# Fitting a nanobody to a single-stranded DNA-binding protein

How does a binder cover a surface that is partly oily and partly charged? This site on a single-stranded DNA-binding protein from Bacillota mixes aromatic rings and valines with arginines, lysines and polar groups, mostly on β-strands. The binder is a 119-residue nanobody with three binding loops, CDR1 to CDR3. All structures and binding effects here are computed, not measured.

Target sequence: MNDIKLLGRLAQDPQMSQSAKGRAYVWFTVAVSRRNDKDNADFIRCVAFDGQAEAISRYCAKGRQVLVEGRLQVSQSKDAKTGENRYHHTVVASSTHFLHDPSK

Starting nanobody: EVKLVESGGGLVQPGGSLRLSCAASGFTFAYYIMGWYRQTPGKQRDLVADIDFIGEPDYGDSVKGRFTISRDNTKNTVYLQMNSLKPEDTAVYYCAREPNHFDGGEYYWGQGTQVTVSS

Here is the predicted structure of the unmutated complex.
């Protein structure tokens, strides 16, 4: 089982992209507060596709509280200078719930 | 600097196979949709296949079932396996990094590799 739940806030305004055949996607970062250090957050990289990407891009802004459900995907890439593998962790969102937004 | 270098093109008989490779550098490969496009003289570049950063491919209608795109993020490389080649597949094949919001919405292209399917 690979199941991730994040409760946090968008770190930046989301900007949607599209593939060559028009499939929507959005990269976004969720800032999750730490229990023992409220001045620091974990910044978790996420991606969403299709209608979810459109909804996030249209209805969310920096600071919006969200609940993200998804799976953790690990990718390796090669560092161009050293040749060593680097690991990238991304939450692939299966759903995103937009929580209360007092600014709107 | 973004750099894309294609290899594996050549002359092949109808029904034959080729495997194209594209070595990428100068960007975080794992975050981009990578693609193969092809162009014949006097025509625009057409999408052959692309593959996103979660490994989901998409194909042009004329190559579905014959071509397979794949990627290896540990080698910063995207591949195109071309089977059951037809004379109509003759073209220059280009590796591409598809645009997203990180880079201002621009395609980046390799130099191209010639594929010729002789009858």
């Amino acid at each position: 089982m690979n199941d991730i739940k994040l409760l946090g806030r968008l770190a930046q305004d989301p900007q949607m992209s599209q593939s060559a055949k028009g499939r929507a996607y959005v990269w976004f970062t969720v800032a999750v507060s730490r229990r023992n250090d409220k001045d620091n957050a974990d910044f978790i990289r996420c991606v969403a596709f299709d209608g979810q990407a459109e909804a996030i891009s249209r209805y969310c802004a920096k600071g919006r509280q969200v609940l993200v459900e998804g799976r953790l995907q690990v990718s390796q890439s090669k560092d161009a200078k050293t040749g060593e593998n680097r690991y990238h962790h991304t939450v692939v969102a299966s759903s995103t719930h937009f929580l209360h937004d007092p600014s709107k | 600097e973004v750099k894309l270098v294609e290899s594996g093109g050549g002359l092949v008989q109808p029904g034959g196979s080729l495997r194209l490779s594209c070595a990428a550098s100068g960007f975080t490969f794992a975050y981009y949709i990578m693609g193969w496009y092809r162009q014949t003289p006097g025509k625009q570049r057409d999408l052959v296949a692309d593959i996103d950063f979660i490994g989901e491919p998409d194909y042009g209608d004329s190559v579905k079932g014959r071509f397979t795109i794949s990627r290896d993020n540990t080698k910063n490389t995207v591949y195109l396996q071309m089977n059951s080649l037809k004379p109509e597949d003759t073209a220059v094949y280009y590796c591409a990094r598809e645009p997203n919001h990180f880079d201002g919405g621009e395609y980046y292209w390799g130099q191209g590799t010639q594929v010729t399917v002789s009858s």

Numbering runs sequentially along each chain and follows no antibody scheme. Each step alters the working design, meaning the best one so far.

## CDR2 and its neighbours

Q: The binder's Phe53 lies against target Tyr25, Trp27, Val47 and Phe49, and its Asp58 forms a salt bridge with target Lys21. What's the verdict on serine in place of Phe53 with alanine in place of Asp58?

A: Unfavourable, with much weaker predicted binding. No reliable pose emerges. Losing the ring, the charge pair or both could be responsible.

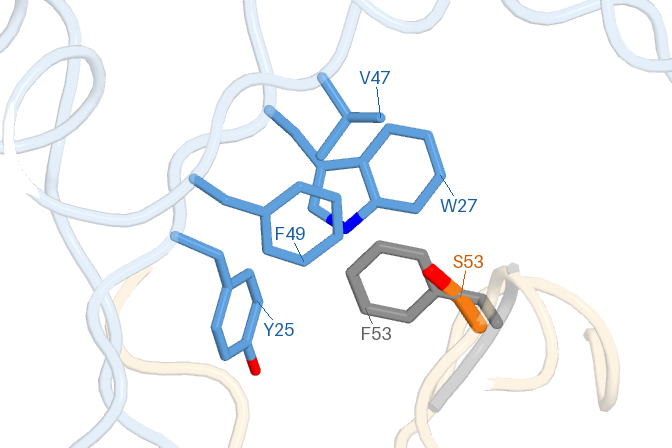
Serine (orange) in place of Phe53 (gray), laid onto the earlier design's pose, with target Tyr25, Trp27, Val47 and Phe49 in blue. These views use one predicted model apiece and draw its polar contacts as dashes; some don't hold up in repeat predictions, and the text doesn't count them.

Q: The binder's Tyr31 touches target Trp27, Arg45 and His88, while its Ile54 touches target Phe49, Gln73 and Val92. Does glutamine in place of both Tyr31 and Ile54 reduce affinity?

A: Yes, it reduces predicted affinity, and the new contacts are uncertain. Polar amides may be poor substitutes for these packing surfaces, though neither change is tested alone.

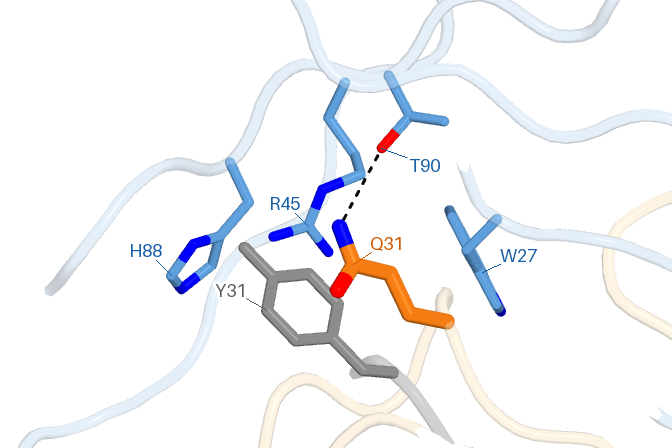
Glutamine in place of Tyr31, with target Trp27, Arg45, His88 and Thr90.

Q: The binder's Asp58 pairs with target Lys21. What happens to affinity with arginine in place of Asp58?

A: Predicted affinity falls sharply. The complex cannot be modelled with confidence, but reversing the charge probably turns attraction into repulsion.

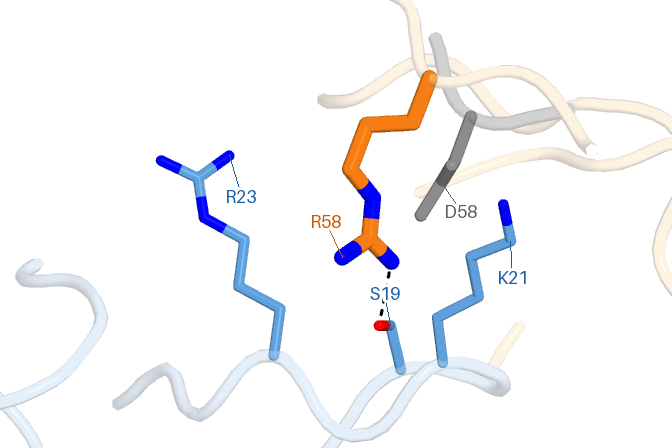
Arginine in place of Asp58, with target Ser19, Lys21 and Arg23.

Q: The binder's His101 hydrogen-bonds to target Gln15 and Ser17, and its Asp58 still pairs with target Lys21. Up, down or flat: how does binding move with glycine in place of Asp58 and isoleucine in place of His101?

A: Far down in the prediction, with no dependable pose. Both changes remove polar side-chain interactions, so either could explain the loss.

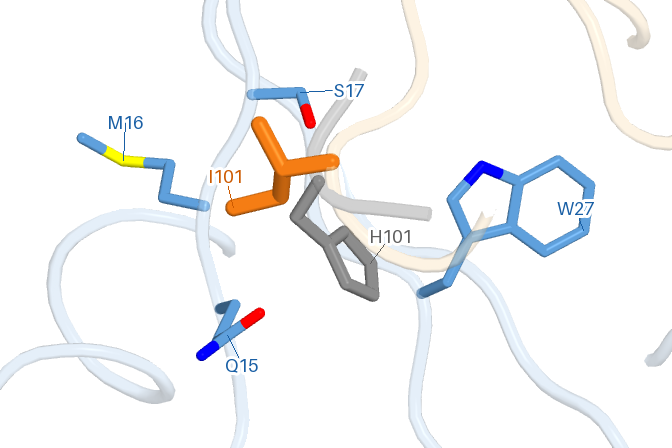
Isoleucine in place of His101, with target Gln15, Met16, Ser17 and Trp27.

Q: The binder's Phe53 sits among target Tyr25, Trp27, Val47 and Phe49, its backbone hydrogen-bonded to target Gln73. Would you keep or drop methionine in place of Phe53?

A: Keep it; predicted binding improves, and Met53 joins the working design. It retains the aromatic neighbours and the backbone bond but gives up Val47. The contacts alone do not explain the gain; perhaps a flexible nonpolar chain fits between the rings more comfortably.

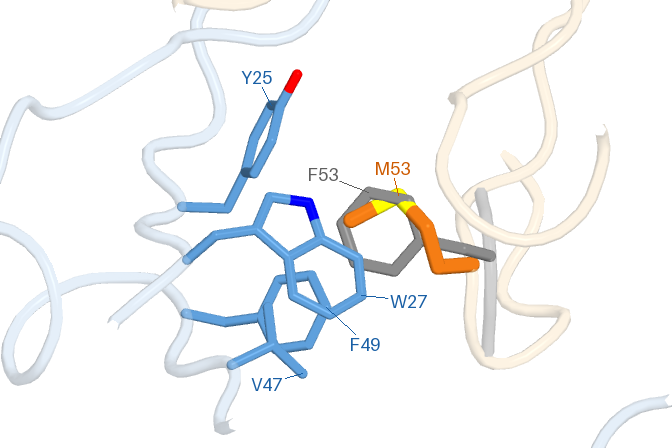
Methionine in place of Phe53, with target Tyr25, Trp27, Val47 and Phe49.

## CDR3 and the target's aromatic patch

Q: The binder's Glu98 rests against target Ala20 and hydrogen-bonds to its backbone. With methionine in place of Glu98, does the variant bind less or more avidly than the working design?

A: Far less avidly, by prediction, and its placement is uncertain. Methionine has similar reach but lacks the carboxylate, which suggests that the hydrogen bond or the charge matters.

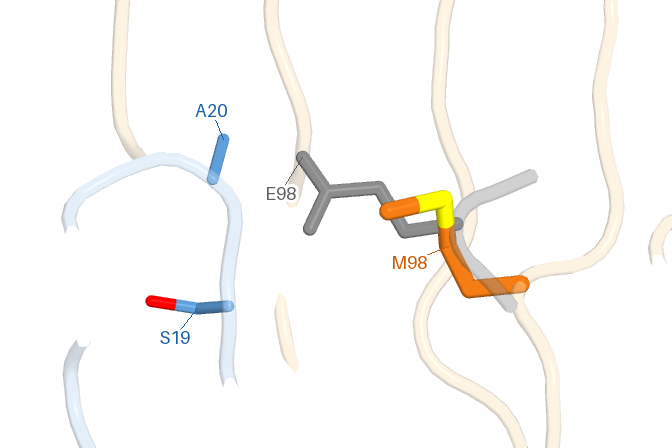
Methionine in place of Glu98, with target Ser19 and Ala20.

Q: The binder's Met53 nestles against target Tyr25, Trp27 and Phe49. What's the verdict on aspartate in place of Met53?

A: Unfavourable, with much weaker modelled binding and no trustworthy pose. A short, charged side chain would probably shed water at high cost while filling little of this aromatic patch.

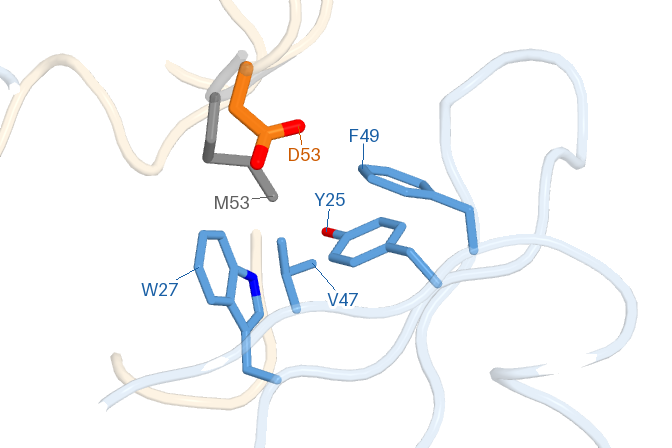
Aspartate in place of Met53, with target Tyr25, Trp27, Val47 and Phe49.

Q: The binder's Ile54 meets target Phe49, Gln73 and Val92. Does tryptophan in place of Ile54 reduce affinity?

A: Yes, it greatly reduces computed affinity. The new contacts are unresolved, but tryptophan is also hydrophobic, so its bulk or shape is the likely problem.

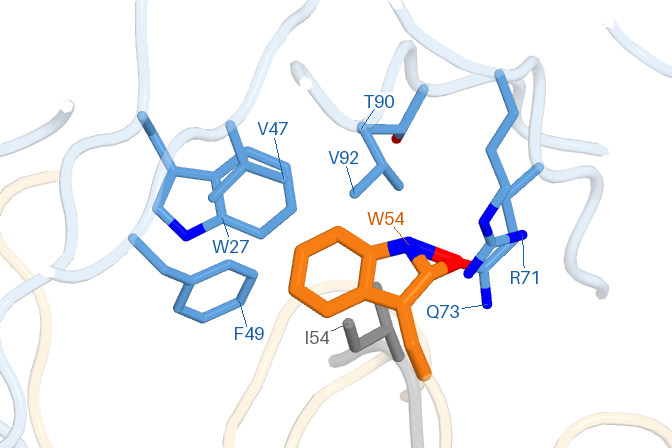
Tryptophan in place of Ile54, with target residues including Phe49, Arg71, Gln73 and Val92.

Q: The binder's His101 now touches target Gln15, Met16 and Ser17, and hydrogen-bonds to the Met16 backbone. What happens to affinity with aspartate in place of His101?

A: Predicted affinity falls steeply, leaving no convincing pose. Aspartate lacks histidine's flat ring and its ability to donate a side-chain hydrogen bond, and this stretch may need either.

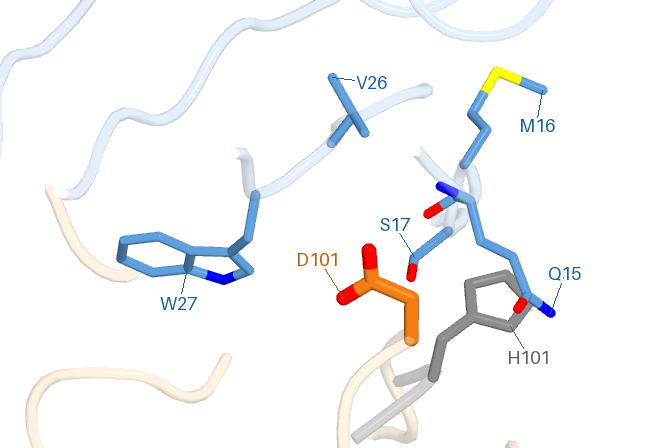
Aspartate in place of His101, with target residues including Gln15, Met16 and Ser17.

Q: The binder's Tyr31 lies against target Trp27, Arg45 and His88, now hydrogen-bonding to Arg45 and His88. Up, down or flat: how does phenylalanine in place of Tyr31 affect binding?

A: Up, by prediction, so Phe31 is carried forward. The ring keeps the same neighbours without the hydrogen bonds. Those bonds may not have repaid the cost of taking tyrosine's hydroxyl out of water.

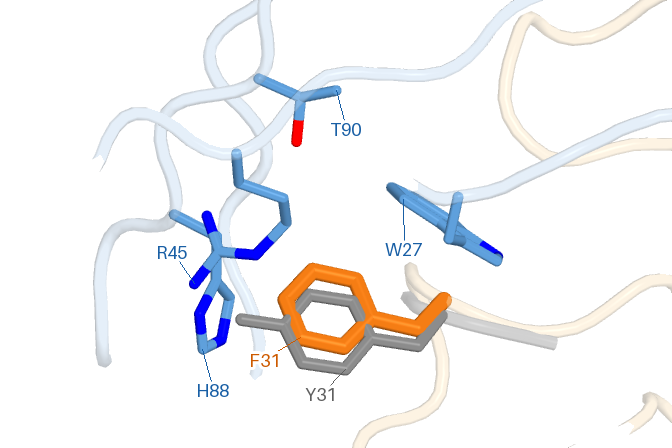
Phenylalanine in place of Tyr31, with target Trp27, Arg45, His88 and Thr90.

Q: The binder's Pro99 makes a backbone hydrogen bond to target Tyr25, and its Phe102 grazes target Trp27. Would you keep or drop threonine in place of Pro99 with glycine in place of Phe102?

A: Drop it; predicted binding suffers badly. Thr99 keeps the bond and Gly102 adds a backbone bond to target Met16, but the binder's His101 loses its packing against target Gln15. Removing proline and adding glycine may each leave CDR3 too flexible.

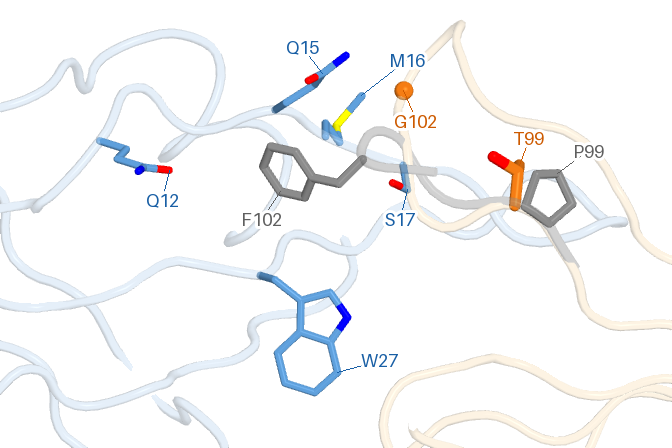
Threonine in place of Pro99 and glycine in place of Phe102, with target residues including Gln15, Met16 and Trp27.

Q: The binder's Met53 still contacts target Tyr25, Trp27 and Phe49. With threonine in place of Met53, does the variant bind less or more avidly?

A: Far less avidly in the model, which finds no reliable arrangement. Threonine is probably too short and polar for these rings, so aspartate's charge is unlikely to be its only drawback here.

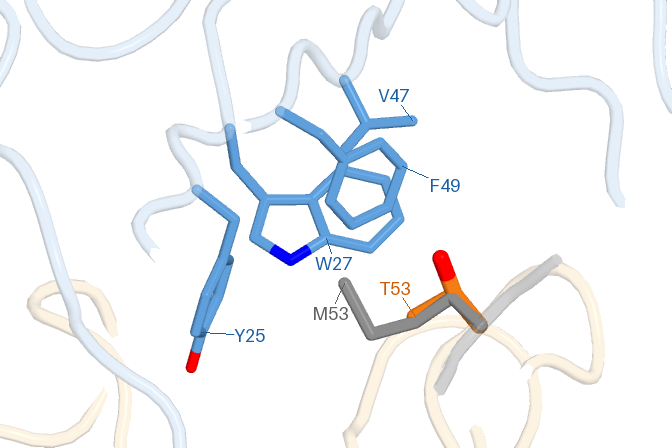
Threonine in place of Met53, with target Tyr25, Trp27, Val47 and Phe49.

## Around the edges of the patch

Q: The binder's Ile54 contacts target Phe49, Gln73 and Val92, while its Glu56 brushes target Arg23. What's the verdict on glutamine in place of Ile54 with aspartate in place of Glu56?

A: Unfavourable, with far weaker predicted binding. Gln54 keeps Phe49 and hydrogen-bonds to target Arg71, but loses Gln73 and Val92. Asp56 remains marginal, and the binder's Asp52 slips off target Phe49. Lost packing plausibly outweighs the new bond, although the changes are not separated.

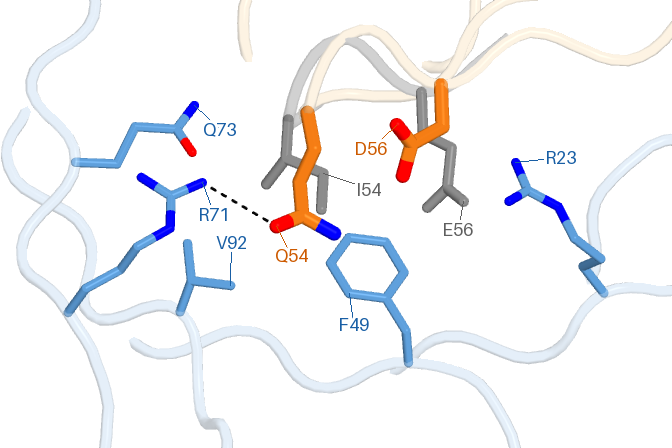
Glutamine in place of Ile54 and aspartate in place of Glu56, with target Arg23, Phe49, Arg71, Gln73 and Val92.

Q: The binder's Glu98 still bonds to the backbone of target Ala20. Now that the working design carries Phe31, does methionine in place of Glu98 reduce affinity?

A: Yes, predicted affinity again drops heavily, with no settled pose. The repeat supports a role for the carboxylate.

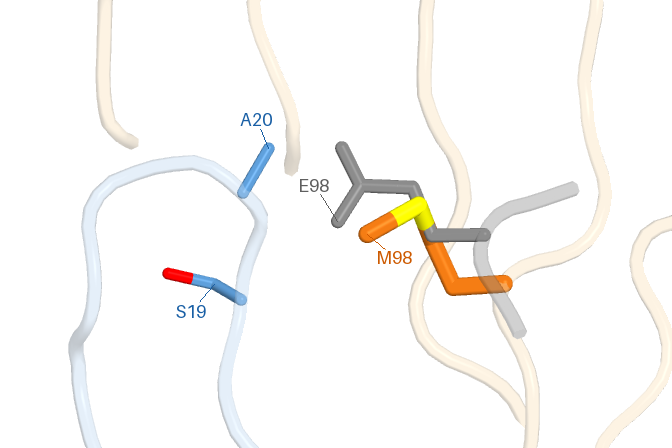
Methionine in place of Glu98, with target Ser19 and Ala20.

Q: The binder's Ala30 just reaches target Ser75, and its Phe102 skims target Trp27. What happens to affinity with proline in place of Ala30 and asparagine in place of Phe102?

A: Predicted affinity rises, and both changes enter the working design. Pro30 settles against target Ser75 and Ser77, while Asn102 lightly touches target Gln15 and Trp27. The binder's His101 gains packing with target Ser17, and its Ile54 loses target Gln73. Proline may add contact and stiffen CDR1, and asparagine may suit an exposed position, but neither can be credited alone.

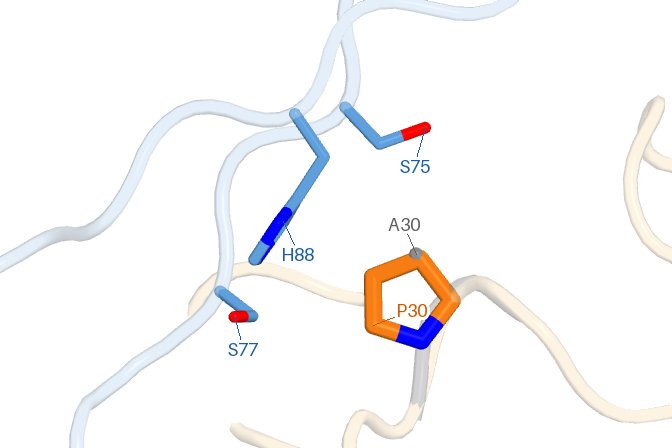
Proline in place of Ala30, with target Ser75, Ser77 and His88.

Q: The binder's Pro30 rests on target Ser75 and Ser77, and its Tyr107 grazes target Ala20. Up, down or flat: how does binding move with histidine in place of Pro30 and glutamate in place of Tyr107?

A: Far down, as computed. His30 lies against target His88, which the binder's Thr28 and Phe31 both lose, although Phe31 gains a backbone bond to target Trp27. Glu107 makes no lasting contact. Histidine may displace its CDR1 neighbours, but the glutamate could also contribute.

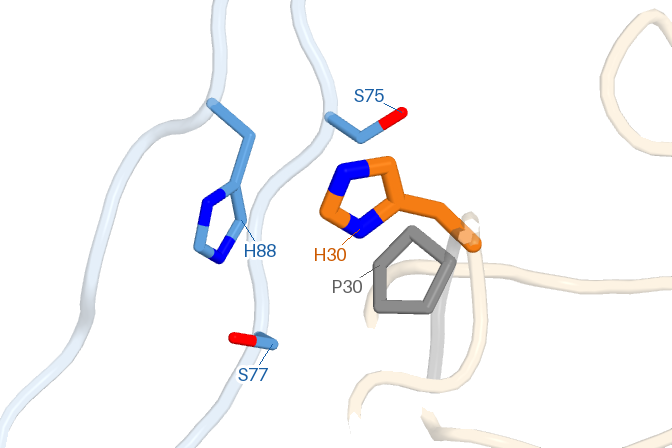
Histidine in place of Pro30, with target Ser75, Ser77 and His88.

Q: The binder's Asp52 forms a salt bridge with target Arg23 and touches target Phe49, while its Met53 meets target Tyr25, Trp27 and Phe49. Would you keep or drop valine in place of Asp52 with tyrosine in place of Met53?

A: Drop it; predicted binding suffers severely, and the pose is uncertain. Valine removes a charge pair and tyrosine may crowd the patch, so either could be at fault.

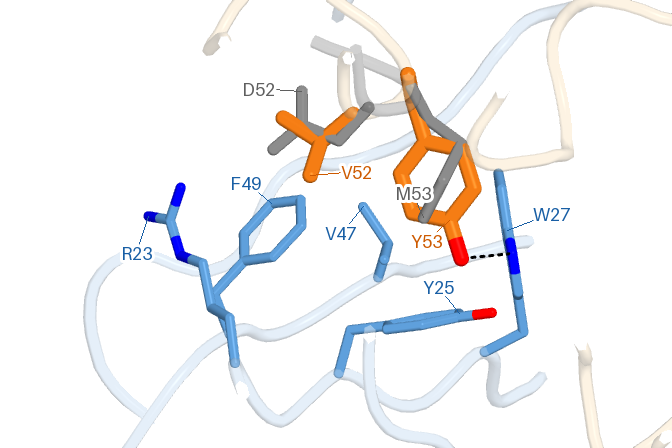
Tyrosine in place of Met53 and valine in place of Asp52, with target Arg23, Tyr25, Trp27, Val47 and Phe49.

## The whole interface

The best design carries Pro30, Phe31, Met53 and Asn102. It is predicted to bind far better than the starting nanobody, with moderate confidence in the modelled interface.

Final sequence: EVKLVESGGGLVQPGGSLRLSCAASGFTFPFYIMGWYRQTPGKQRDLVADIDMIGEPDYGDSVKGRFTISRDNTKNTVYLQMNSLKPEDTAVYYCAREPNHNDGGEYYWGQGTQVTVSS

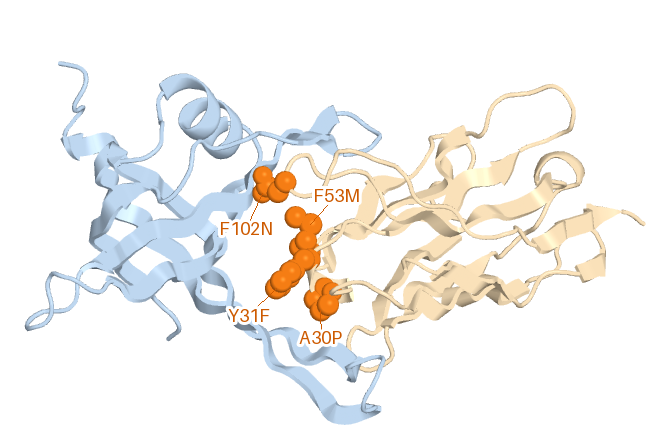
The final complex, with the target pale blue, the binder pale orange and the side chains that differ from the start as orange spheres.

The predictions favour a nonpolar centre on the binder: phenylalanine at 31 against target Trp27, Arg45 and His88, methionine at 53 among the target's aromatic rings, and isoleucine at 54 against target Phe49 and Val92. Proline at 30 and asparagine at 102 are favoured as a pair.

Around that centre, they favour keeping the binder's Asp58 opposite target Lys21, its Glu98 at the backbone of target Ala20, and its His101 beside target Ser17. The binder's Asp52 and Pro99 also look worth keeping, though that evidence comes only from paired changes.

They disfavour short polar or charged side chains at binder position 53, great bulk at 54, a positive charge at 58, methionine at 98 and aspartate at 101. An extra hydrogen bond is no guarantee of better predicted binding, especially when packing is lost alongside it.